An arginine on a strand of the target, a DUF2188 domain-containing protein from Pseudomonadaceae, offers a binder both a positive charge and a long side chain to lie against. Around it are other basic residues, several threonines and a few hydrophobic side chains. Every binding outcome here comes from assessing predicted interfaces, so structures and outcomes alike are computed rather than measured.

The target sequence is: MAELTVRVRCASGGLYVATIPGTKHRATSTQDSRAAARAVARKLYEGAESITATLFSHDGTDVELWHCQVEVE

The starting binder, a 119-residue nanobody, is: EVQLVESGGGLVKPGGSLRLSCAASGFTLSDTLNLWFRQAPGKEREFVSAIDSPDEIDYADSVKGRFTISRDNAKNSLYLQMNSLRAEDTAVYYCVTLYVNGYFERFYWGQGTLVTVSS

Backbone model:
Amino acid sequence: MAELTVRVRCASGGLYVATIPGTKHRATSTQDSRAAARAVARKLYEGAESITATLFSHDGTDVELWHCQVEVE
Amino acid sequence: EVQLVESGGGLVKPGGSLRLSCAASGFTLSDTLNLWFRQAPGKEREFVSAIDSPDEIDYADSVKGRFTISRDNAKNSLYLQMNSLRAEDTAVYYCVTLYVNGYFERFYWGQGTLVTVSS
């Protein structure tokens, strides 16, 4: 089991953009913030069998912080 | 200096095709997330397509199956092939890149190229 923090924000035009602090990883989703968070977490853990993303805070801006739990089989 | 210069817009009839180009300078395009956005008169900007790697491509539902995003790393250029064009595709199209370095994230926008789809 691996865990990470992901930053997500909505770019204009209906796109959610996720990044992992301290890395150059990024991913997008047109669905919602959770989908974007899961997508970027999978870039760090490409063998992931499941990724659970939970919103746990906002930093006082339009940026959300998501906690991701990753299970790799 | 980061620059994105779009080209290839123009007037085209419904059902026609057009290929947009975006020449990037001042940075390596493949190190960033590359996107196309569009804005129709009187409407808000709308996501069209994004590419991060050859296997990581997204499209807005409204263009899926008709538009193809691609990147030529040797020419440091981004492309949007637009087929089966419709009147509702009329918009200014923007080349966009997201730079991420672990500490901050910044969007860079081109000046836009106009696509008009009309009989």
């Amino acid at each position: 089991m691996a865990e990470l923090t992901v930053r997500v924000r909505c770019a204009s035009g209906g796109l959610y953009v996720a990044t992992i602090p301290g890395t150059k990883h990024r991913a997008t989703s047109t669905q919602d913030s959770r989908a974007a968070a899961r997508a970027v977490a999978r870039k760090l853990y490409e063998g992931a069998e499941s990724i659970t993303a939970t919103l746990f805070s906002h930093d006082g801006t339009d940026v959300e912080l998501w906690h991701c739990q990753v299970e790799v089989e | 200096e980061v620059q994105l210069v779009e080209s290839g817009g123009g007037l085209v009839k419904p059902g026609g095709s057009l290929r947009l180009s975006c020449a990037a300078s001042g940075f390596t395009l493949s190190d960033t997330l590359n996107l196309w956005f569009r804005q129709a008169p009187g409407k808000e900007r709308e996501f069209v397509s994004a590419i991060d790697s050859p296997d990581e491509i997204d499209y807005a539902d409204s263009v899926k199956g008709r538009f193809t995003i691609s990147r030529d790393n040797a020419k440091n250029s981004l492309y949007l092939q637009m087929n089966s064009l419709r009147a509702e595709d009329t918009a200014v199209y923007y080349c966009v890149t997201l730079y991420v370095n672990g500490y901050f994230e910044r969007f860079y926008w081109g000046q836009g190229t106009l696509v008009t789809v009309s009989s």

Numbering runs sequentially along each chain and follows no antibody scheme. Each design is made from, and compared with, the best one so far, called the template.

What does Glu56Asp, in the binder's CDR2, mean for binding? Predicted binding is unaltered. Both side chains form a salt bridge with Lys43 on a target helix, so the shorter acid appears to have enough reach. The starting binder remains the template.

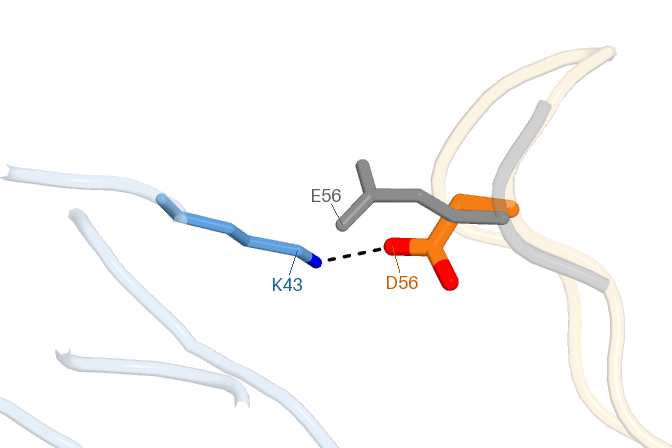
Glu56Asp is shown beside target Lys43, with the old side chain gray, the new one orange and target residues blue. In every panel, a dashed line is a polar contact in that particular model; the description keeps to bonds found in a majority of the models.

Does Asp52Thr+Val100Leu make the association less stable? Yes, it is predicted to be less stable. In the template, CDR2's Asp52 lies against that strand arginine, target Arg26, and forms salt bridges with it and target Lys43, while CDR3's Val100 rests on target Thr19 and Lys24. The new design cannot be placed reliably on the target. Losing the charge is a plausible cause, but this pair cannot separate the substitutions.

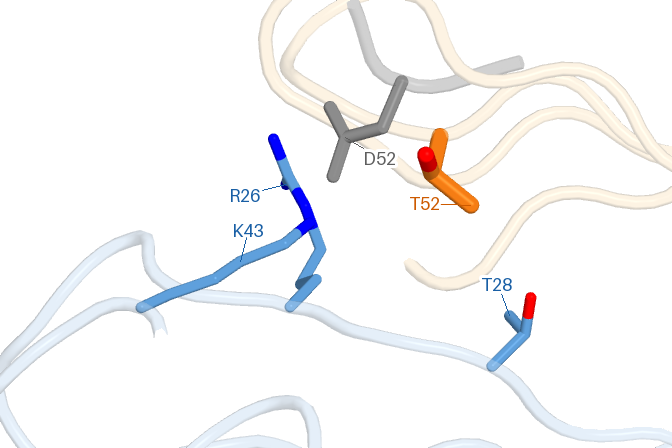
Asp52Thr is shown with target Arg26, Thr28 and Lys43.

Does Asn101Thr, in CDR3, weaken or strengthen binding? Neither, as modelled binding holds steady. Either residue only grazes target Thr23 and Lys24, and a backbone hydrogen bond from binder Gly102 to target Thr23 disappears at no evident cost. The template stays.

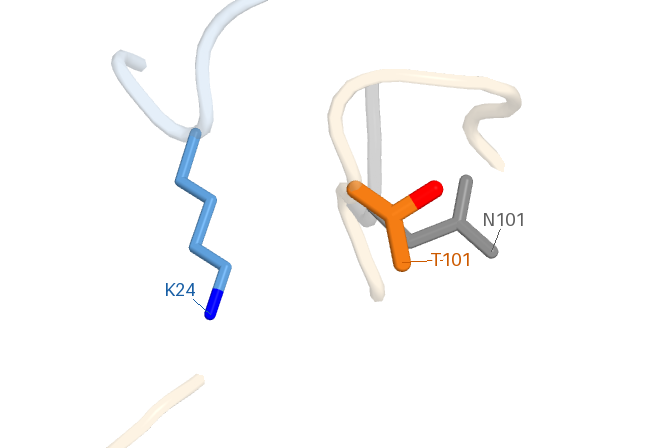
Asn101Thr is shown beside target Lys24.

If you tried Leu33Asp+Asp52Trp, what would you anticipate? The prediction is a decline. CDR1's Leu33, which sits against target Thr28, becomes charged, while the acid facing target Arg26 and Lys43 becomes a bulky neutral ring. Either could be disruptive, and no dependable model of the complex emerges to distinguish them.

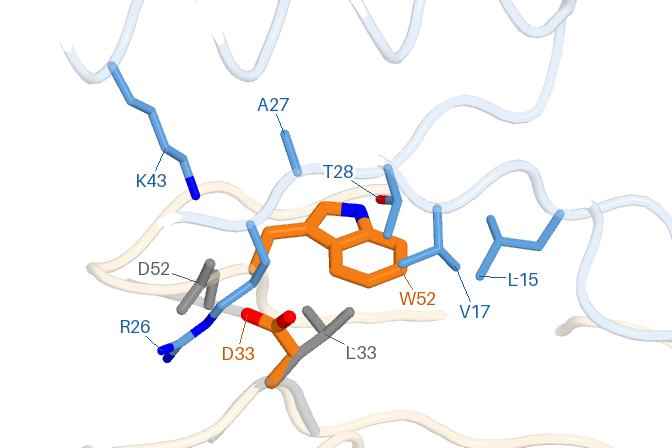
Leu33Asp+Asp52Trp is laid onto the template's pose near target Arg26, Thr28 and Lys43.

How would you sum up the effect of Gly102Tyr+Phe107Arg, both in CDR3? Computed binding is about the same. Tyr102 trades glycine's backbone hydrogen bonds to target Gly22 and Thr23 for packing along the target loop from Gly22 to Lys24, and binder Leu33 gains contact with target Val17. Phe107 only brushes target Ala11 and Val17, whereas Arg107 brings a like charge near target Arg9. A gain and a penalty may be cancelling, and neither substitution is kept.

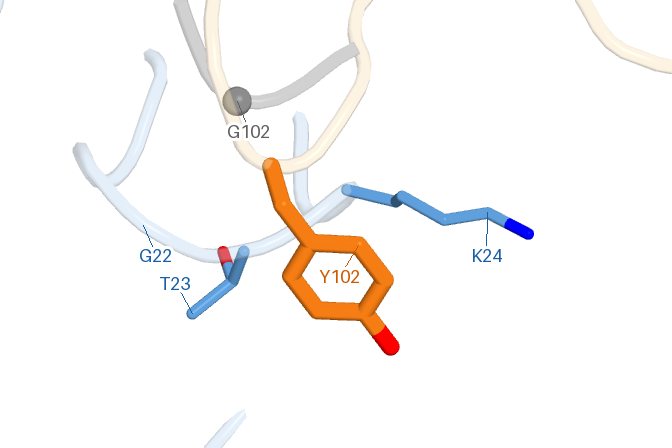
Gly102Tyr is shown with target Gly22, Thr23 and Lys24.

Is the complex less stable with Ser30Phe+Asp52Ser? Yes, its predicted stability falls. CDR1's Ser30 hardly meets target Arg26, so it has little contact to lose, although a phenylalanine there might crowd the site. Serine at binder position 52 is small and polar but cannot form aspartate's salt bridges. The binding geometry is uncertain, leaving both explanations open.

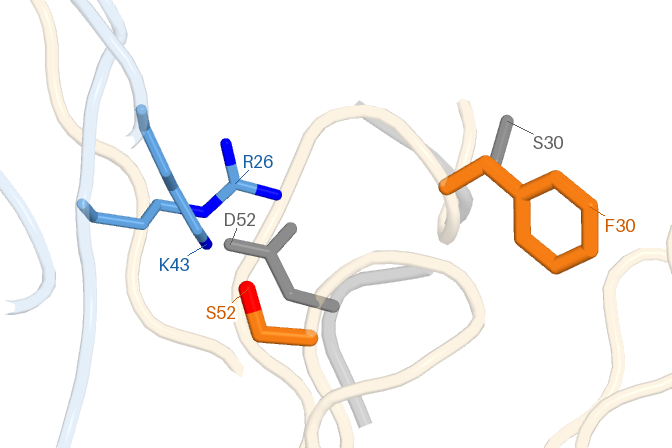
Ser30Phe+Asp52Ser is shown with target Arg26 and Lys43.

Does Asp52Thr alone weaken or strengthen binding? It weakens predicted binding and leaves the binder without a convincing placement. Threonine is close to aspartate in size, so the likely loss is the negative charge facing target Arg26 and Lys43. That reading also fits the paired designs carrying threonine, tryptophan or serine here. The template keeps Asp52.

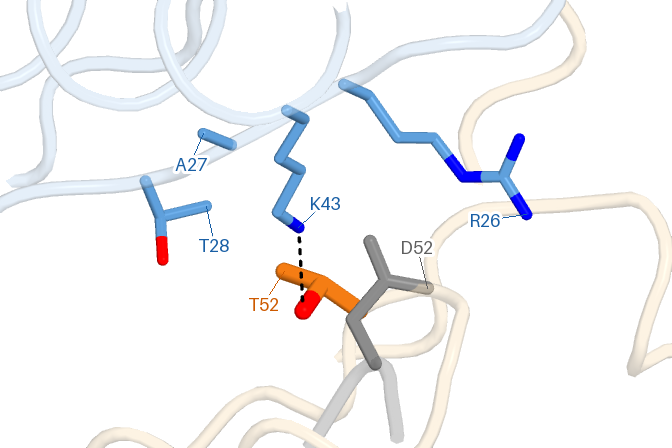
Asp52Thr is shown with target Arg26, Ala27, Thr28 and Lys43.

What would you expect from Gly102Val? A large improvement is predicted, and this design becomes the template. Valine nestles against target Gly22 and Thr23 in place of glycine's backbone hydrogen bonds. Elsewhere in the binder, framework Phe47 gains a backbone hydrogen bond with target Ser12, Asp58 meets target Thr30, and Val100 reaches target Arg26. A branched side chain restricts the backbone far more than glycine does, so it may steady CDR3 and help the whole interface settle.

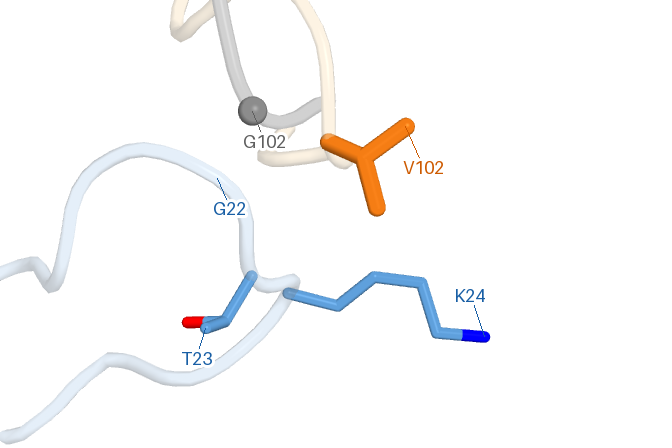
Gly102Val is shown with target Gly22, Thr23 and Lys24.

What is the consequence of Val100Asn+Asn101Thr? Predicted binding is enhanced, and both substitutions enter the template. Val100 offers only packing, against target Thr19, Lys24 and Arg26. Asn100 still lies against the latter two, and its amide hydrogen-bonds to target Arg26 and to the backbone of target Lys24 and His25. Binder position 101 stays at the fringe. Since Asn101Thr alone changes little in the starting binder, Asn100's hydrogen bonds are the likelier source of the gain.

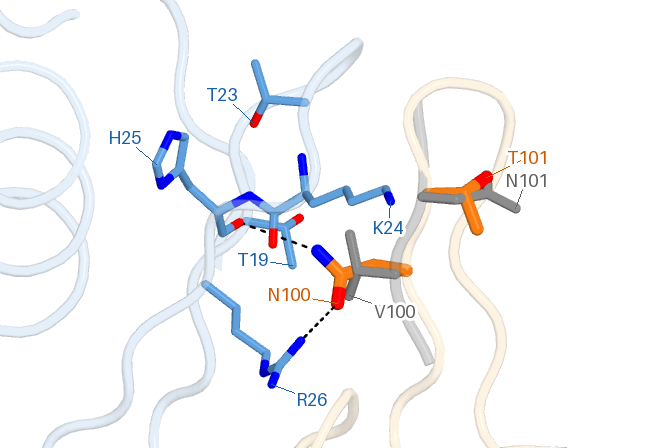
Val100Asn+Asn101Thr is shown with target Thr19 and Thr23 through Arg26.

Does Phe107Gln destabilise the association? Yes, the modelled association is far less stable. In the current template, Phe107 lies against target Arg9, which glutamine scarcely reaches. An aromatic ring gives arginine a broad face to rest on, and a flexible amide is probably a poor replacement.

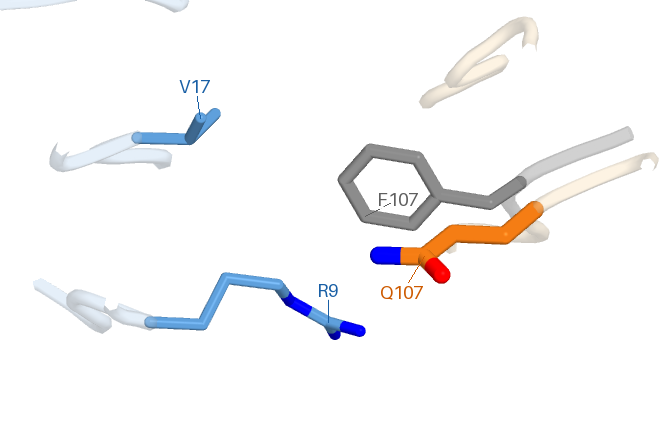
Phe107Gln is shown with target Arg9 and Val17.

Does Phe107Tyr weaken or strengthen binding? It strengthens predicted binding and is carried into the template. Tyrosine keeps a ring against target Arg9, while binder Glu105 loses its salt bridge to that arginine. The hydroxyl-bearing ring may suit this polar surface better, but the contacts alone do not explain the gain.

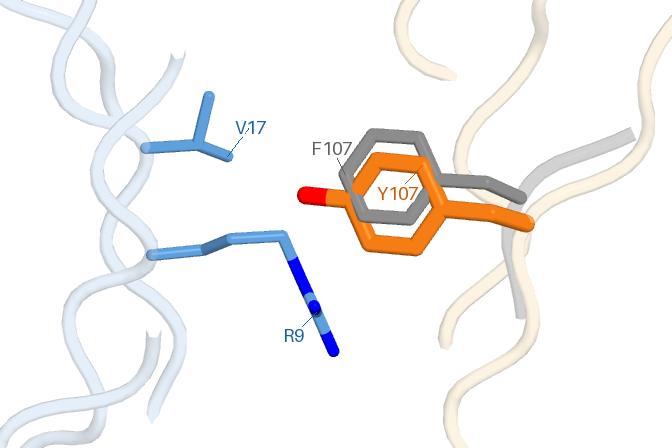
Phe107Tyr is shown with target Arg9 and Val17.

If you tried Ala50Val+Val102Asp, what would you anticipate? Essentially no change is predicted, so the template stands. In CDR2, Ala50 skims target Leu15, and Val50 adds only a faint touch on target Thr28. Asp102 sits more loosely than valine on target Gly22 and Thr23. Binder Phe47 gains contact with target Thr30, while binder Asp58 loses its contact with target Leu15 and its hydrogen bond to target Thr28. Unless Val50 is compensating, close hydrophobic packing at position 102 seems dispensable.

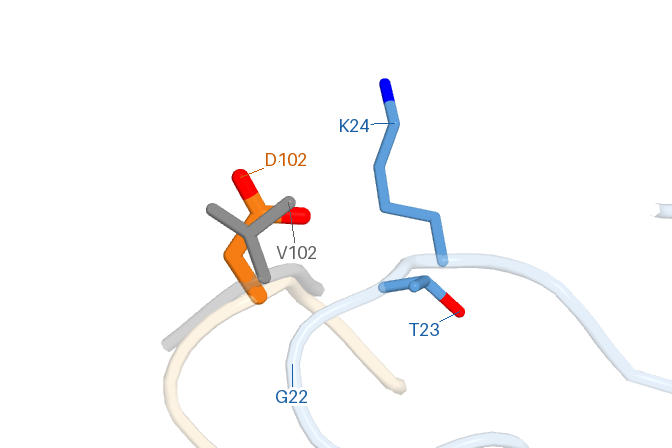
Val102Asp is shown with target Gly22, Thr23 and Lys24.

What does Glu105Lys+Tyr107Asp do to binding? Predicted binding is greatly reduced, with no trustworthy arrangement of the complex. In the template, CDR3's Glu105 forms a salt bridge with target Arg7 and both touches and hydrogen-bonds to target Thr19. Lysine reverses that charge, while Asp107 removes the ring from target Arg9. Either or both could account for the drop.

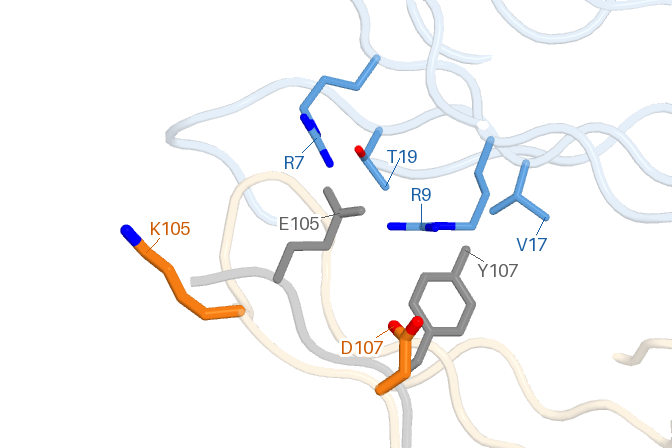
Glu105Lys+Tyr107Asp is laid onto the template's pose near target Arg7, Arg9, Val17 and Thr19.

Does Asn100Tyr make the association less stable? Yes, much less stable in the prediction. Asparagine's compact amide bonds to target Arg26 and the neighbouring backbone, and a large ring probably cannot fit there in the same way. This remains an inference, because the new design's position on the target is unresolved.

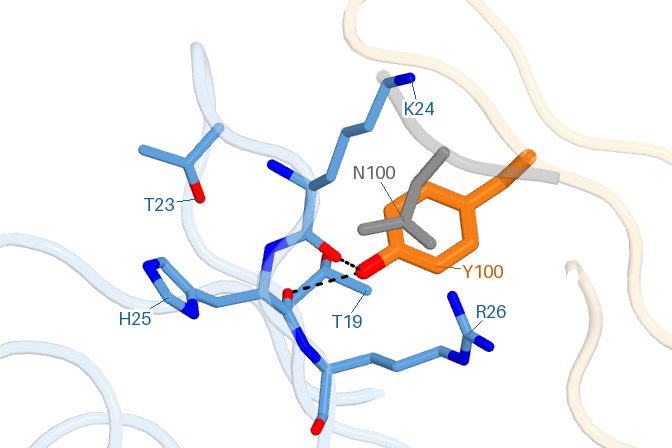
Asn100Tyr is shown with target Thr19 and Thr23 through Arg26.

Does Tyr107Glu weaken or strengthen binding? It sharply weakens computed binding. An acid might seem a natural partner for target Arg9, yet glutamate makes only glancing contact where tyrosine lies snugly. Binder Glu105 regains its salt bridge to that arginine without rescuing the design. As with glutamine at position 107, the missing ring appears to be what matters.

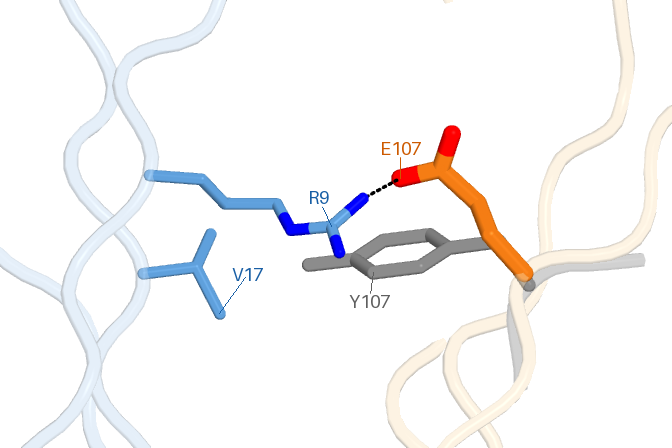
Tyr107Glu is shown with target Arg9 and Val17.

What outcome would you expect from Asp58Asn, in CDR2? Predicted binding hardly moves, and the template is retained. Asparagine preserves the packing against target Leu15 and Thr30 and the hydrogen bond to target Thr28. These partners are uncharged, which may be why this aspartate can give up its charge.

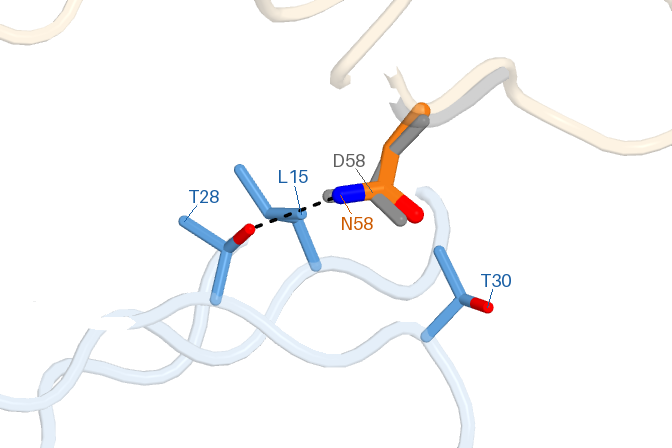
Asp58Asn is shown with target Leu15, Thr28 and Thr30.

How would you sum up the effect of Asp58His? Modelled binding is unaltered, and the template keeps Asp58. Histidine also rests on target Leu15 and Thr30 and hydrogen-bonds to target Thr28, suggesting that polar side chains of quite different shapes can serve here.

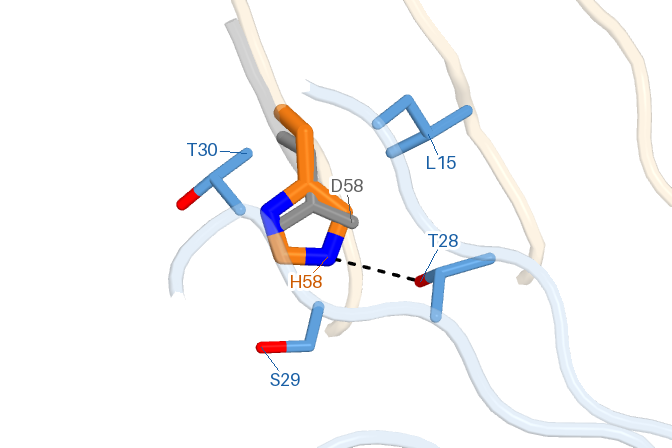
Asp58His is shown with target Leu15, Thr28, Ser29 and Thr30.

The best design overall carries Val100Asn+Asn101Thr+Gly102Val+Phe107Tyr and is predicted to bind far better than the starting binder. Its sequence is: EVQLVESGGGLVKPGGSLRLSCAASGFTLSDTLNLWFRQAPGKEREFVSAIDSPDEIDYADSVKGRFTISRDNAKNSLYLQMNSLRAEDTAVYYCVTLYNTVYFERYYWGQGTLVTVSS

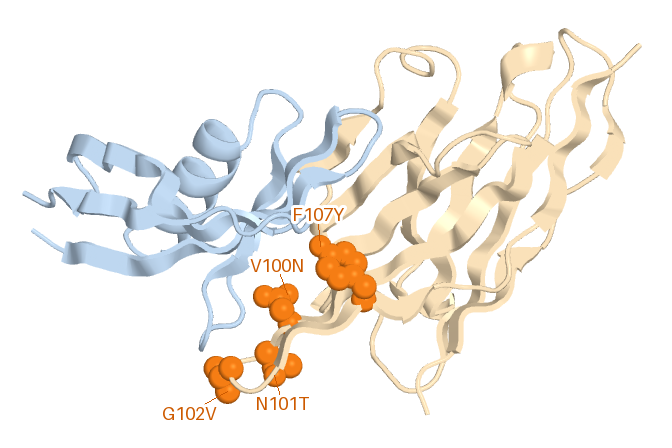
The whole final complex is shown with the target pale blue, the binder pale orange and the side chains that differ from the start as orange spheres.

Against this basic surface, the predictions favor acids at particular binder positions: Asp52 against target Arg26, either acid at position 56 for target Lys43, and, on less direct evidence, Glu105 for target Arg7. In CDR3 they favor a compact amide at position 100 for target Arg26 and the adjacent backbone, valine over glycine at 102, and an aromatic ring, preferably tyrosine, at 107 against target Arg9. Backbone hydrogen bonds from binder Asp31 and Thr32 to target Arg26, and from binder Phe47 to target Ser12, support the modelled interface.

There is more latitude at binder position 58, where aspartate, asparagine and histidine all supply the hydrogen bond, and at the peripheral position 101. The predictions argue against a neutral residue at 52, a bulky ring at 100 and, more tentatively, a positive charge at 105. They also discourage trading the ring at 107 for an amide or an acid, however inviting the target's nearby arginine makes a negative charge look.